Nanobody design against a Bacillus cereus group conjugal transfer protein

Target, a conjugal transfer protein or possibly one domain of it: MSLEQAQEFINSYLAAGIATFNNRDIKYVKTFIEPNSAELKNISDYLVTLEKKGIKEDLIGADVLNVSKVSENVYNINVFSKYNISFNNGETKRFQSYNVVYQVVQKNNSILLRKNVKEDLVEKRDL

Starting nanobody: QVQLQESGGGLVQPGGSLRLSCAASGTDISLFPNGWYRQAPGKERELVASIMRYGSINYAESVEGRFTISRDNVKNTLYLQMNSLKPEDTAMYYCRDSWSDSWGQGTQVTVSS

Predicted complex (target, then binder):
Amino acid sequence: MSLEQAQEFINSYLAAGIATFNNRDIKYVKTFIEPNSAELKNISDYLVTLEKKGIKEDLIGADVLNVSKVSENVYNINVFSKYNISFNNGETKRFQSYNVVYQVVQKNNSILLRKNVKEDLVEKRDL
Amino acid sequence: QVQLQESGGGLVQPGGSLRLSCAASGTDISLFPNGWYRQAPGKERELVASIMRYGSINYAESVEGRFTISRDNVKNTLYLQMNSLKPEDTAMYYCRDSWSDSWGQGTQVTVSS
Repeated sequence: MSLEQAQEFINSYLAAGIATFNNRDIKYVKTFIEPNSAELKNISDYLVTLEKKGIKEDLIGADVLNVSKVSENVYNINVFSKYNISFNNGETKRFQSYNVVYQVVQKNNSILLRKNVKEDLVEKRDL
Repeated sequence: QVQLQESGGGLVQPGGSLRLSCAASGTDISLFPNGWYRQAPGKERELVASIMRYGSINYAESVEGRFTISRDNVKNTLYLQMNSLKPEDTAMYYCRDSWSDSWGQGTQVTVSS
């Protein structure tokens, strides 16, 4: 997996994630994730939280920092991503940036998310 | 003010189970990466288990398969179910809120025969 392939996947995956979060509909991201991945349930549960707390997410950007091979067809993608997130229907707004490691499976020119391996909050600011 | 209160520690025999709780106030533990850490005497504090902001879970290799982290977003409480406890799990256990960089005061877990 090249850095360019990883960046293209991450751009599409995170954009689909934002659509999922802001529309409360897993359909937008589901096709990017392995069907038996626990991440589908994790995201579905998170949609309930988003609705209850009036949250919207806005992706500012995401950069793939590196790609490492875990095993045949399995790669870890290290990503730095930045968000503006509003809470309580816009009463509170926060900037957040994260380092996240995504594990993906590449097969027959298809890439699917398997799991989130690691997530570190890097920067946080009230807006 | 952010407050994190751990509970559920105690003395247990090897092979036993404990469930730790971390009740949070002044922060929303459902929105940020949060986790359980432990510190044994003379050692550095180490990560035991974490929940990422969207619910993904990571465990330290030494506890995988034996411990289960979870959170209750209604009660604003983080949990650690510890099964098949070993003497090596003896430590003070802390929860952490990444947004506030806050720690609880800890709950002692002692595993001895």

The site spanned a helical patch of the target (Phe21, Glu39, Asn42, Tyr46, Thr49, Lys53) and neighboring strands (Glu57, Tyr83, Arg94, Gln96, Tyr98, Asn116 to Glu119, Lys124). The nanobody's CDR1 lay against Lys53, Arg94 and Tyr98, its CDR2 reached from Tyr46 to Glu119, and its CDR3 met Gln96 and Lys124. Residues are numbered sequentially along each chain, not by an antibody scheme.

All complexes were modeled, so both the structures and the binding outcomes are predictions rather than measurements. Each candidate was made by applying swaps to the nanobody that was then the running best, and was compared with it.

Candidate 1. Swapping arginine 53 to leucine in CDR2 and serine 98 to glycine in CDR3 was predicted to diminish binding sharply. Arg53 had rested on the target's Tyr83 and Tyr98 and held Glu119 through a salt bridge and a backbone hydrogen bond, while Ser98 had made a backbone hydrogen bond to the target's Lys124. The candidate had no reliable pose. Leucine cannot pair with a carboxylate and glycine can loosen a loop, so either may have contributed.

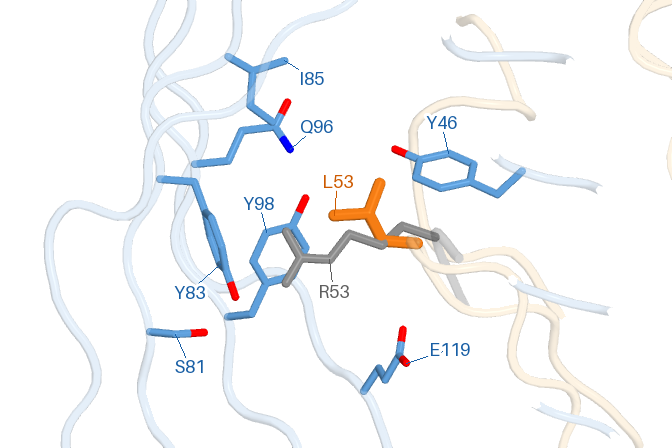
Arginine 53 to leucine near the target's Tyr83, Tyr98 and Glu119, with the old side chain in gray, the new one in orange and target residues in blue. The close-ups each come from a single predicted structure, whose polar contacts are dashed; the discussion ignores those that don't recur across predictions.

Candidate 2. Glycine 55 to proline in CDR2, with serine 100 to glutamine and aspartate 101 to glutamine in CDR3, greatly underperformed in silico. Gly55 and Ser100 had only grazed the target's Asn42 and Lys124, respectively, but Asp101 had formed a salt bridge with that lysine. The model could not place the candidate with confidence. Glutamine removed the charge, and proline may have forced an unsuitable shape on CDR2.

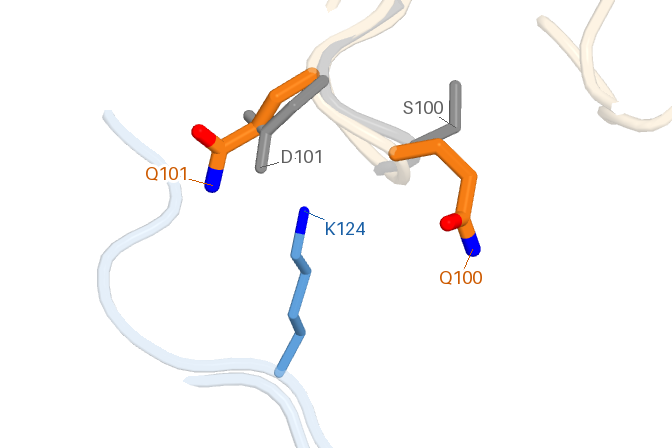
Aspartate 101 to glutamine and serine 100 to glutamine beside the target's Lys124, with the candidate laid onto the earlier design's pose.

Candidate 3. Phenylalanine 32 to arginine in CDR1 and tyrosine 54 to arginine in CDR2 were together predicted to boost binding. Tyr54 had lain against the target's Phe21 and Tyr46 and hydrogen-bonded to Glu57. Arg54 kept the aromatic contacts and made a salt bridge with Glu57, as suits a long side chain with a charged tip. Arg32 looked less helpful, replacing packing against the target's Arg94 with a like charge close to it.

The nanobody's Leu31 also left Phe87 and gained Tyr46 and Thr49, Gly55 gained a backbone hydrogen bond to Asn42, and Met52 lost touch with Val117. The new salt bridge was a plausible source of the gain, though neither swap was tested alone. This candidate became the running best.

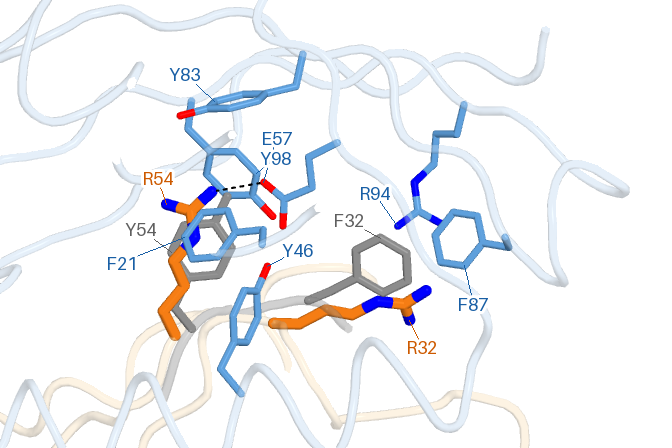
Tyrosine 54 to arginine and phenylalanine 32 to arginine, with the target's Phe21, Tyr46, Glu57 and Arg94.

Candidate 4. With leucine 31 to tyrosine in CDR1 and isoleucine 57 to leucine in CDR2, the design underperformed the running best in silico. Leu31 had nestled against the target's Tyr46 and Thr49. The larger tyrosine kept Thr49 and reached Lys53, Ile55 and Phe87, but gave up Tyr46. Position 57 remained peripheral, brushing the target's Asn116 instead of Lys115.

In CDR2, Met52 regained Val117 and Ser56 traded its hydrogen bond to the Asn116 backbone for another to the same residue, while the bonds from Gly55 to Asn42 and from Asn58 to Lys115 disappeared. Those losses may have outweighed the tyrosine's wider reach.

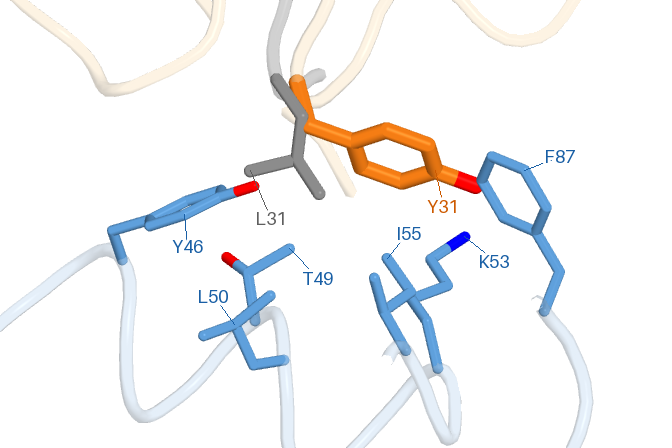
Leucine 31 to tyrosine among the target's Tyr46, Thr49, Lys53, Ile55 and Phe87.

Candidate 5. Two CDR2 swaps, arginine 53 to serine and serine 56 to leucine, were predicted to destabilize the complex severely. No dependable pose emerged. Serine is short and uncharged, so it could not reproduce the salt bridge to the target's Glu119. Leucine lacks the hydroxyl that suited Ser56 to hydrogen bonding with the target's Glu39 and the backbone of Asn116.

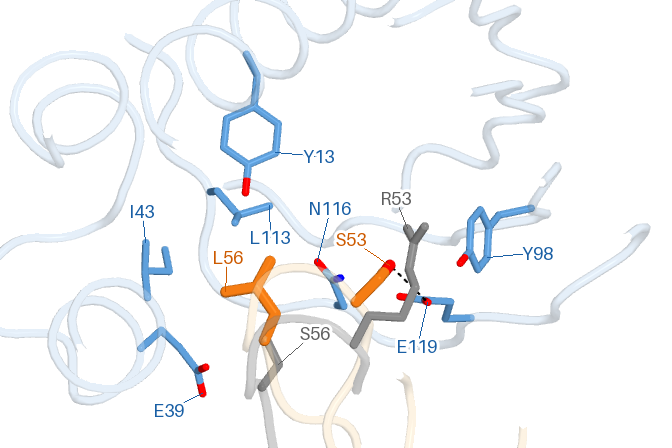
Arginine 53 to serine and serine 56 to leucine, with the target's Glu39, Tyr98, Asn116 and Glu119.

Candidate 6. Leucine 31 to glutamate and arginine 53 to tyrosine were predicted to diminish binding greatly, leaving the pose uncertain. Glutamate put a charge where leucine had made nonpolar contact with the target's Tyr46 and Thr49. Tyrosine might in principle pack on the target's Tyr98, but it offered no positive charge to Glu119.

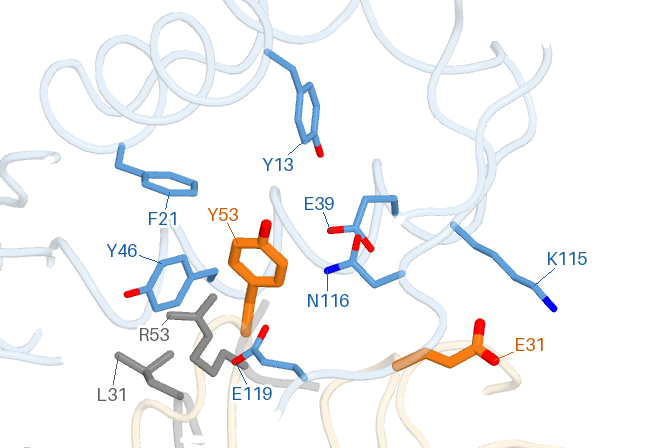
Arginine 53 to tyrosine and leucine 31 to glutamate, with target residues including Phe21, Tyr46 and Glu119.

Candidate 7. Aspartate 28 to alanine and serine 30 to glutamate in CDR1, plus asparagine 58 to serine in CDR2, outperformed the running best in silico. The salt bridge to the target's Lys53 changed hands: Ala28 made no steady contact, and Glu30 took over from a position where serine had only skimmed Thr49 and Lys53. Asn58 had hydrogen-bonded to the target's Lys115 and the backbone of Asn116 and Val117, and had packed on Val117. The smaller Ser58 kept just the bond to the Val117 backbone.

Met52 regained Val117, Ser56 exchanged its bond to the Asn116 backbone for another to that residue, and Gly55 lost its bond to Asn42. Glutamate may have been better placed to meet Lys53, but the contacts did not clearly explain the gain. All three swaps were carried forward in the new running best.

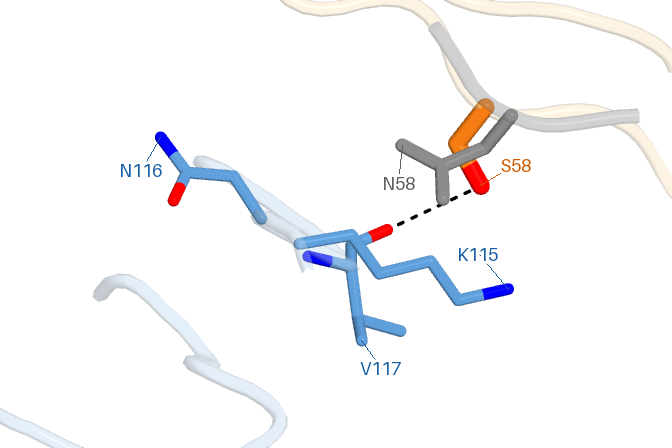
Asparagine 58 to serine beside the target's Lys115, Asn116 and Val117.

Candidate 8. Rewriting the middle of CDR2 with arginine 53 to aspartate, arginine 54 to glycine and glycine 55 to arginine was predicted to destabilize the complex heavily. The model found no convincing placement. Aspartate would be expected to repel the target's Glu119, and glycine left no side chain for Phe21, Tyr46 or Glu57. An arginine at position 55, previously at the fringe near Asn42, did not make up for these changes.

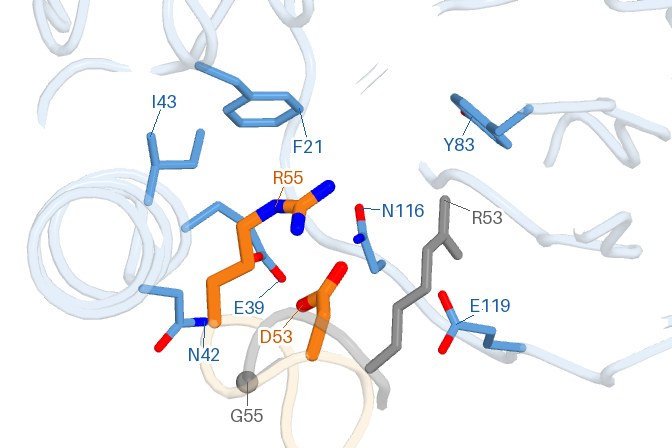
Arginine 53 to aspartate and glycine 55 to arginine with the target's Glu39, Asn42 and Glu119, the candidate laid onto the earlier design's pose.

Candidate 9. Glutamate 30 to glutamine, arginine 53 to aspartate and arginine 54 to phenylalanine underperformed by a wide margin in silico. These swaps neutralized or reversed the charges that had paired with the target's Lys53, Glu119 and Glu57, respectively. Phenylalanine could plausibly suit the aromatic surroundings of position 54, but it offered Glu57 no polar partner. The pose was unresolved.

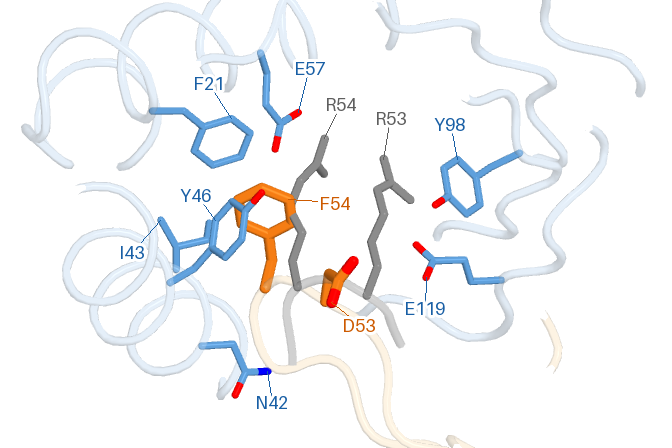
Arginine 54 to phenylalanine and arginine 53 to aspartate with the target's Phe21, Tyr46, Glu57 and Glu119, the candidate laid onto the earlier design's pose.

Candidate 10. A steeply diminished level of binding was predicted for leucine 31 to tyrosine, arginine 53 to leucine and arginine 54 to tyrosine. There was no trustworthy pose. Leu31 had been packed against the target's Tyr46, Thr49 and Lys53, and the arginines had paired with Glu119 and Glu57. Tyrosine at 31 and at 54 had each been accommodated in earlier complexes, which made the loss of Arg53 the likeliest suspect.

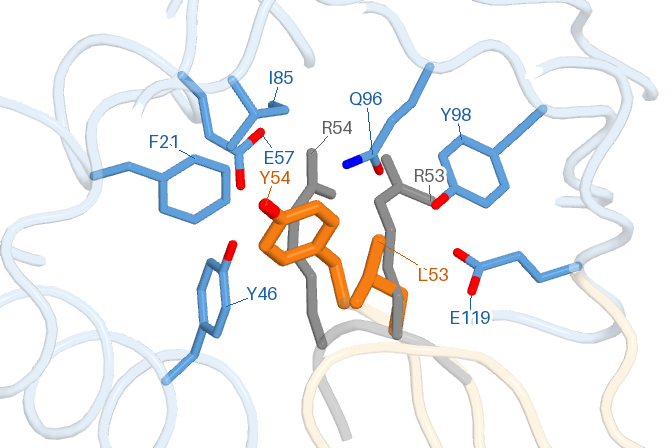
Arginine 54 to tyrosine and arginine 53 to leucine with the target's Tyr46, Glu57, Tyr98 and Glu119, the candidate laid onto the earlier design's pose.

Candidate 11. Pairing leucine 31 to tyrosine with glycine 55 to glutamate was predicted to destabilize the complex markedly. Tyr31 hydrogen-bonded to the target's Thr49 and packed on Thr49 and Lys53, but again lost Tyr46. Glu55, like glycine, hardly reached Asn42.

The nanobody's Arg53 and Arg96 gained salt bridges to the target's Glu57 and Asp120, respectively, and Ser58 came to rest on Val117, so the contacts explained little of so large a drop. Glutamate may have strained a loop that favored glycine, or brought unwelcome charge to an acidic part of the site.

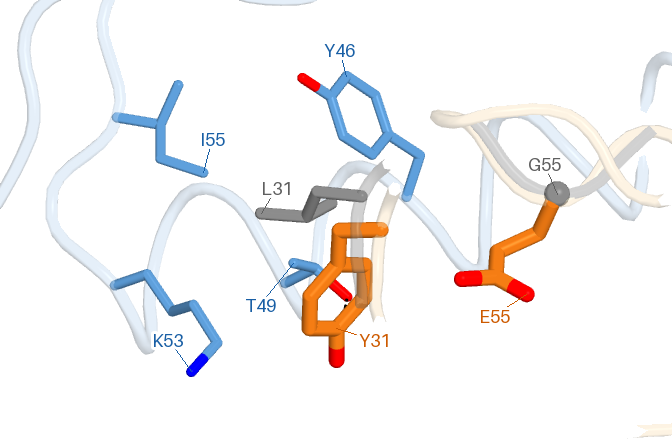
Leucine 31 to tyrosine and glycine 55 to glutamate, with the target's Tyr46, Thr49, Lys53 and Ile55.

Candidate 12. Proline 33 to asparagine in CDR1, arginine 54 to glycine and serine 56 to aspartate strongly underperformed in silico, with no credible pose. Pro33 had set its rigid ring against the target's Tyr98 and Glu119, a role that flexible, polar asparagine would probably fill less well. Glycine removed the side chain serving Phe21, Tyr46 and Glu57, and aspartate put a negative charge where serine had hydrogen-bonded to the target's Glu39.

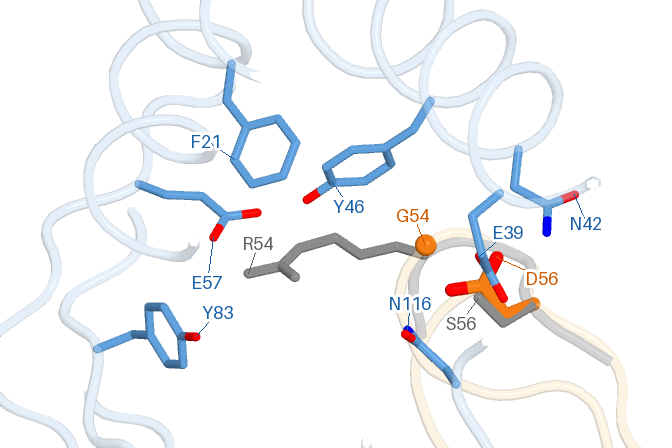
Arginine 54 to glycine and serine 56 to aspartate with the target's Glu39, Tyr46, Glu57 and Asn116, the candidate laid onto the earlier design's pose.

Candidate 13. Leucine 31 to serine, arginine 53 to valine and arginine 54 to lysine were predicted to diminish binding substantially. Serine offered little surface to the target's Tyr46, Thr49 and Lys53, and valine could not form a salt bridge with Glu119. Lysine kept a positive charge for Glu57, but with these accompanying swaps and no settled pose, its merit could not be judged.

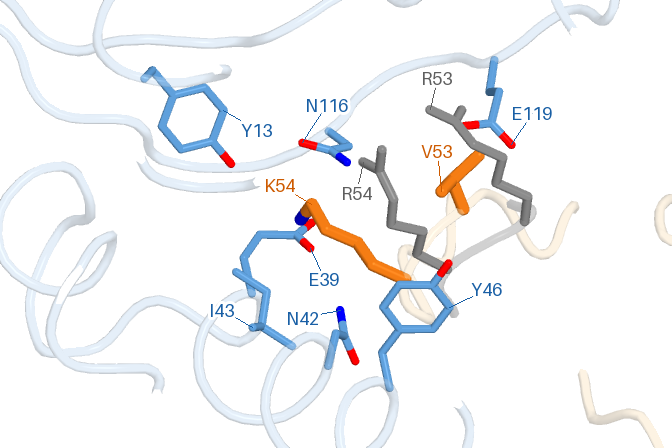
Arginine 54 to lysine and arginine 53 to valine with the target's Glu39, Tyr46 and Glu119, the candidate laid onto the earlier design's pose.

Candidate 14. The combination of arginine 53 to leucine, arginine 54 to lysine and serine 56 to tyrosine was predicted to destabilize the complex greatly. Its placement was again doubtful. The target's Glu119 lost its charged partner, and lysine lacked the flat guanidinium group that suits aromatic neighbors such as Phe21 and Tyr46. Tyrosine may also have been too bulky where serine had fitted against the target's Glu39 and Asn116.

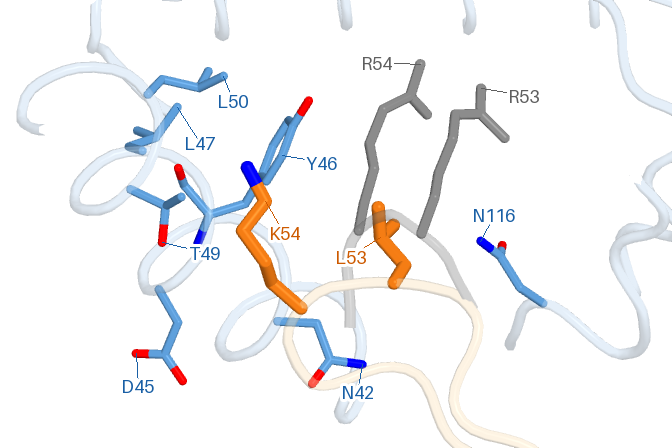
Arginine 54 to lysine and arginine 53 to leucine with the target's Asn42, Tyr46 and Asn116, the candidate laid onto the earlier design's pose.

Candidate 15. Methionine 52 to leucine and arginine 54 to tyrosine, both in CDR2, underperformed badly in silico and yielded no firm pose. Met52 had lain along the target's strand from Asn116 to Glu119, which branched leucine may follow less easily. Tyrosine gave up the salt bridge to Glu57, but it had worked at position 54 in the starting complex, so suspicion fell more on Leu52.

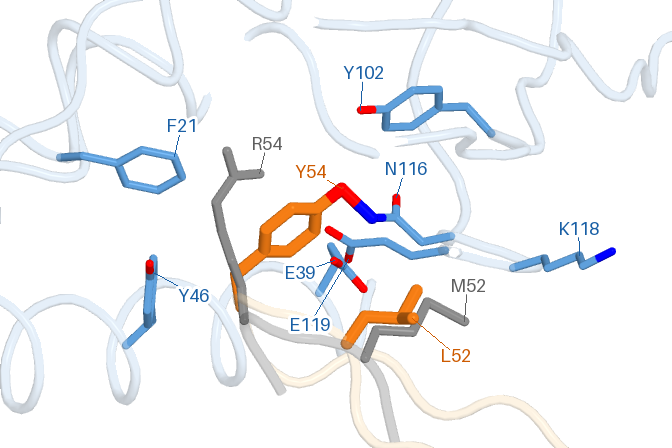
Arginine 54 to tyrosine and methionine 52 to leucine, with the target's Phe21, Tyr46, Asn116, Lys118 and Glu119.

Candidate 16. Arginine 53 to phenylalanine, with tryptophan 99 to aspartate in CDR3, was predicted to diminish binding drastically. Phe53 packed on the target's Ile85, Phe87 and Tyr98 and retained the backbone hydrogen bond to Glu119, but not the salt bridge. Asp99 kept the backbone bond to the target's Lys124 and added a salt bridge there, at the cost of tryptophan's broad contact with Arg94, Gln96 and Lys124.

The nanobody's Arg54 gained Tyr83, while Leu31 came away from Tyr46 and Thr49 and Pro33 from Tyr98. A probably exposed salt bridge and some new hydrophobic contact seemed poor compensation for these losses.

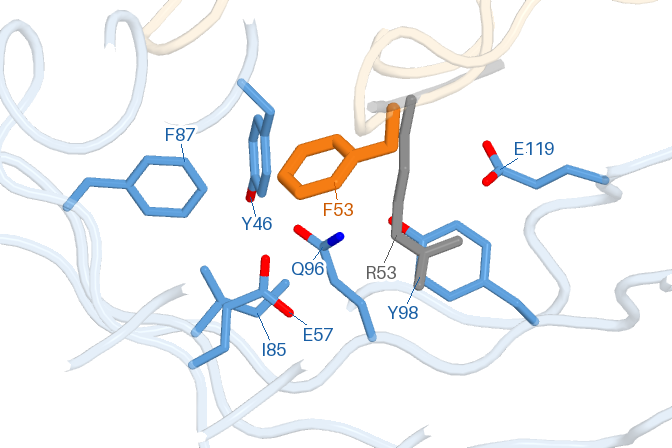
Arginine 53 to phenylalanine among the target's Ile85, Phe87, Tyr98 and Glu119.

Candidate 17. Glutamate 30 to aspartate and methionine 52 to leucine were predicted to destabilize the complex severely. Although both swaps were conservative, no reliable pose remained. The shorter aspartate may have fallen short of the target's Lys53. Leu52 also recurred from candidate 15, strengthening the inference that the Asn116 to Glu119 strand preferred an unbranched side chain.

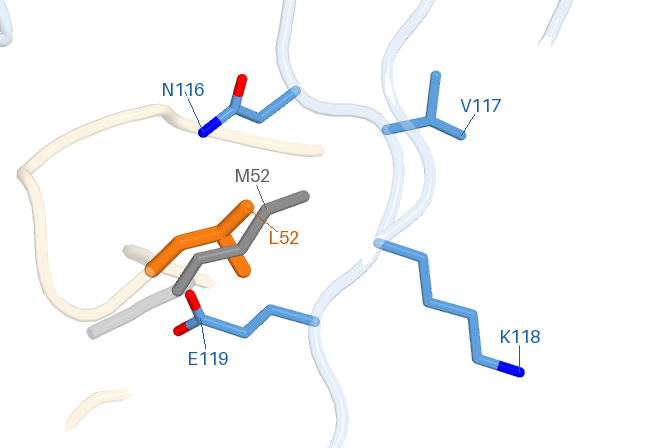
Methionine 52 to leucine along the target's Asn116, Val117, Lys118 and Glu119.

Candidate 7 was the best design overall. It far outperformed the starting nanobody in silico and had a confidently modeled interface, carrying Ala28, Glu30, Arg32, Arg54 and Ser58.

Final nanobody: QVQLQESGGGLVQPGGSLRLSCAASGTAIELRPNGWYRQAPGKERELVASIMRRGSISYAESVEGRFTISRDNVKNTLYLQMNSLKPEDTAMYYCRDSWSDSWGQGTQVTVSS

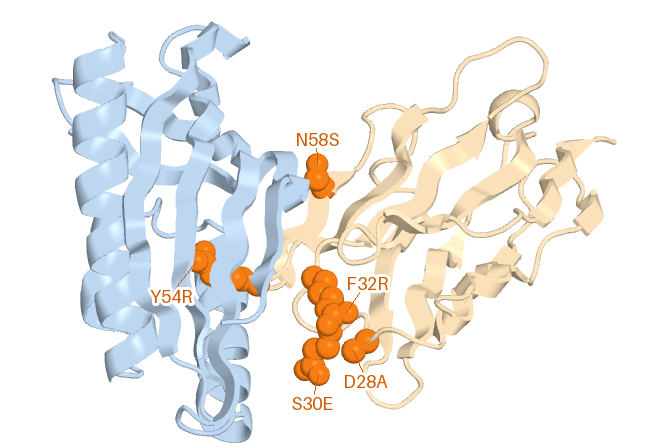
The whole final complex, with the target in pale blue, the nanobody in pale orange and the side chains that differ from the start as orange spheres.

The predictions favored a binder centered on CDR2, with arginines at 53 and 54 pairing with the target's Glu119 and Glu57 while packing on Tyr98, Phe21 and Tyr46. Around them, they favored flexible methionine at 52 along the Asn116 to Glu119 strand, glycine at 55, and small polar side chains at 56, for Glu39 and Asn116, and at 58, for the Val117 backbone. CDR1 did best with glutamate at 30 facing Lys53, leucine at 31 against Tyr46 and Thr49, and proline at 33 against Tyr98. In CDR3, tryptophan at 99 covered Arg94, Gln96 and Lys124. Arg32 was retained, but its like charge beside the target's Arg94 was never shown to help.

The predictions argued most consistently against replacing Arg53, since every candidate that did so fared far worse. They also disfavored leucine at 52, tyrosine at 31, the loss of glycine at 55, and bulk or negative charge at 56. Because every swap came with others, these preferences were inferred from combinations rather than established one position at a time.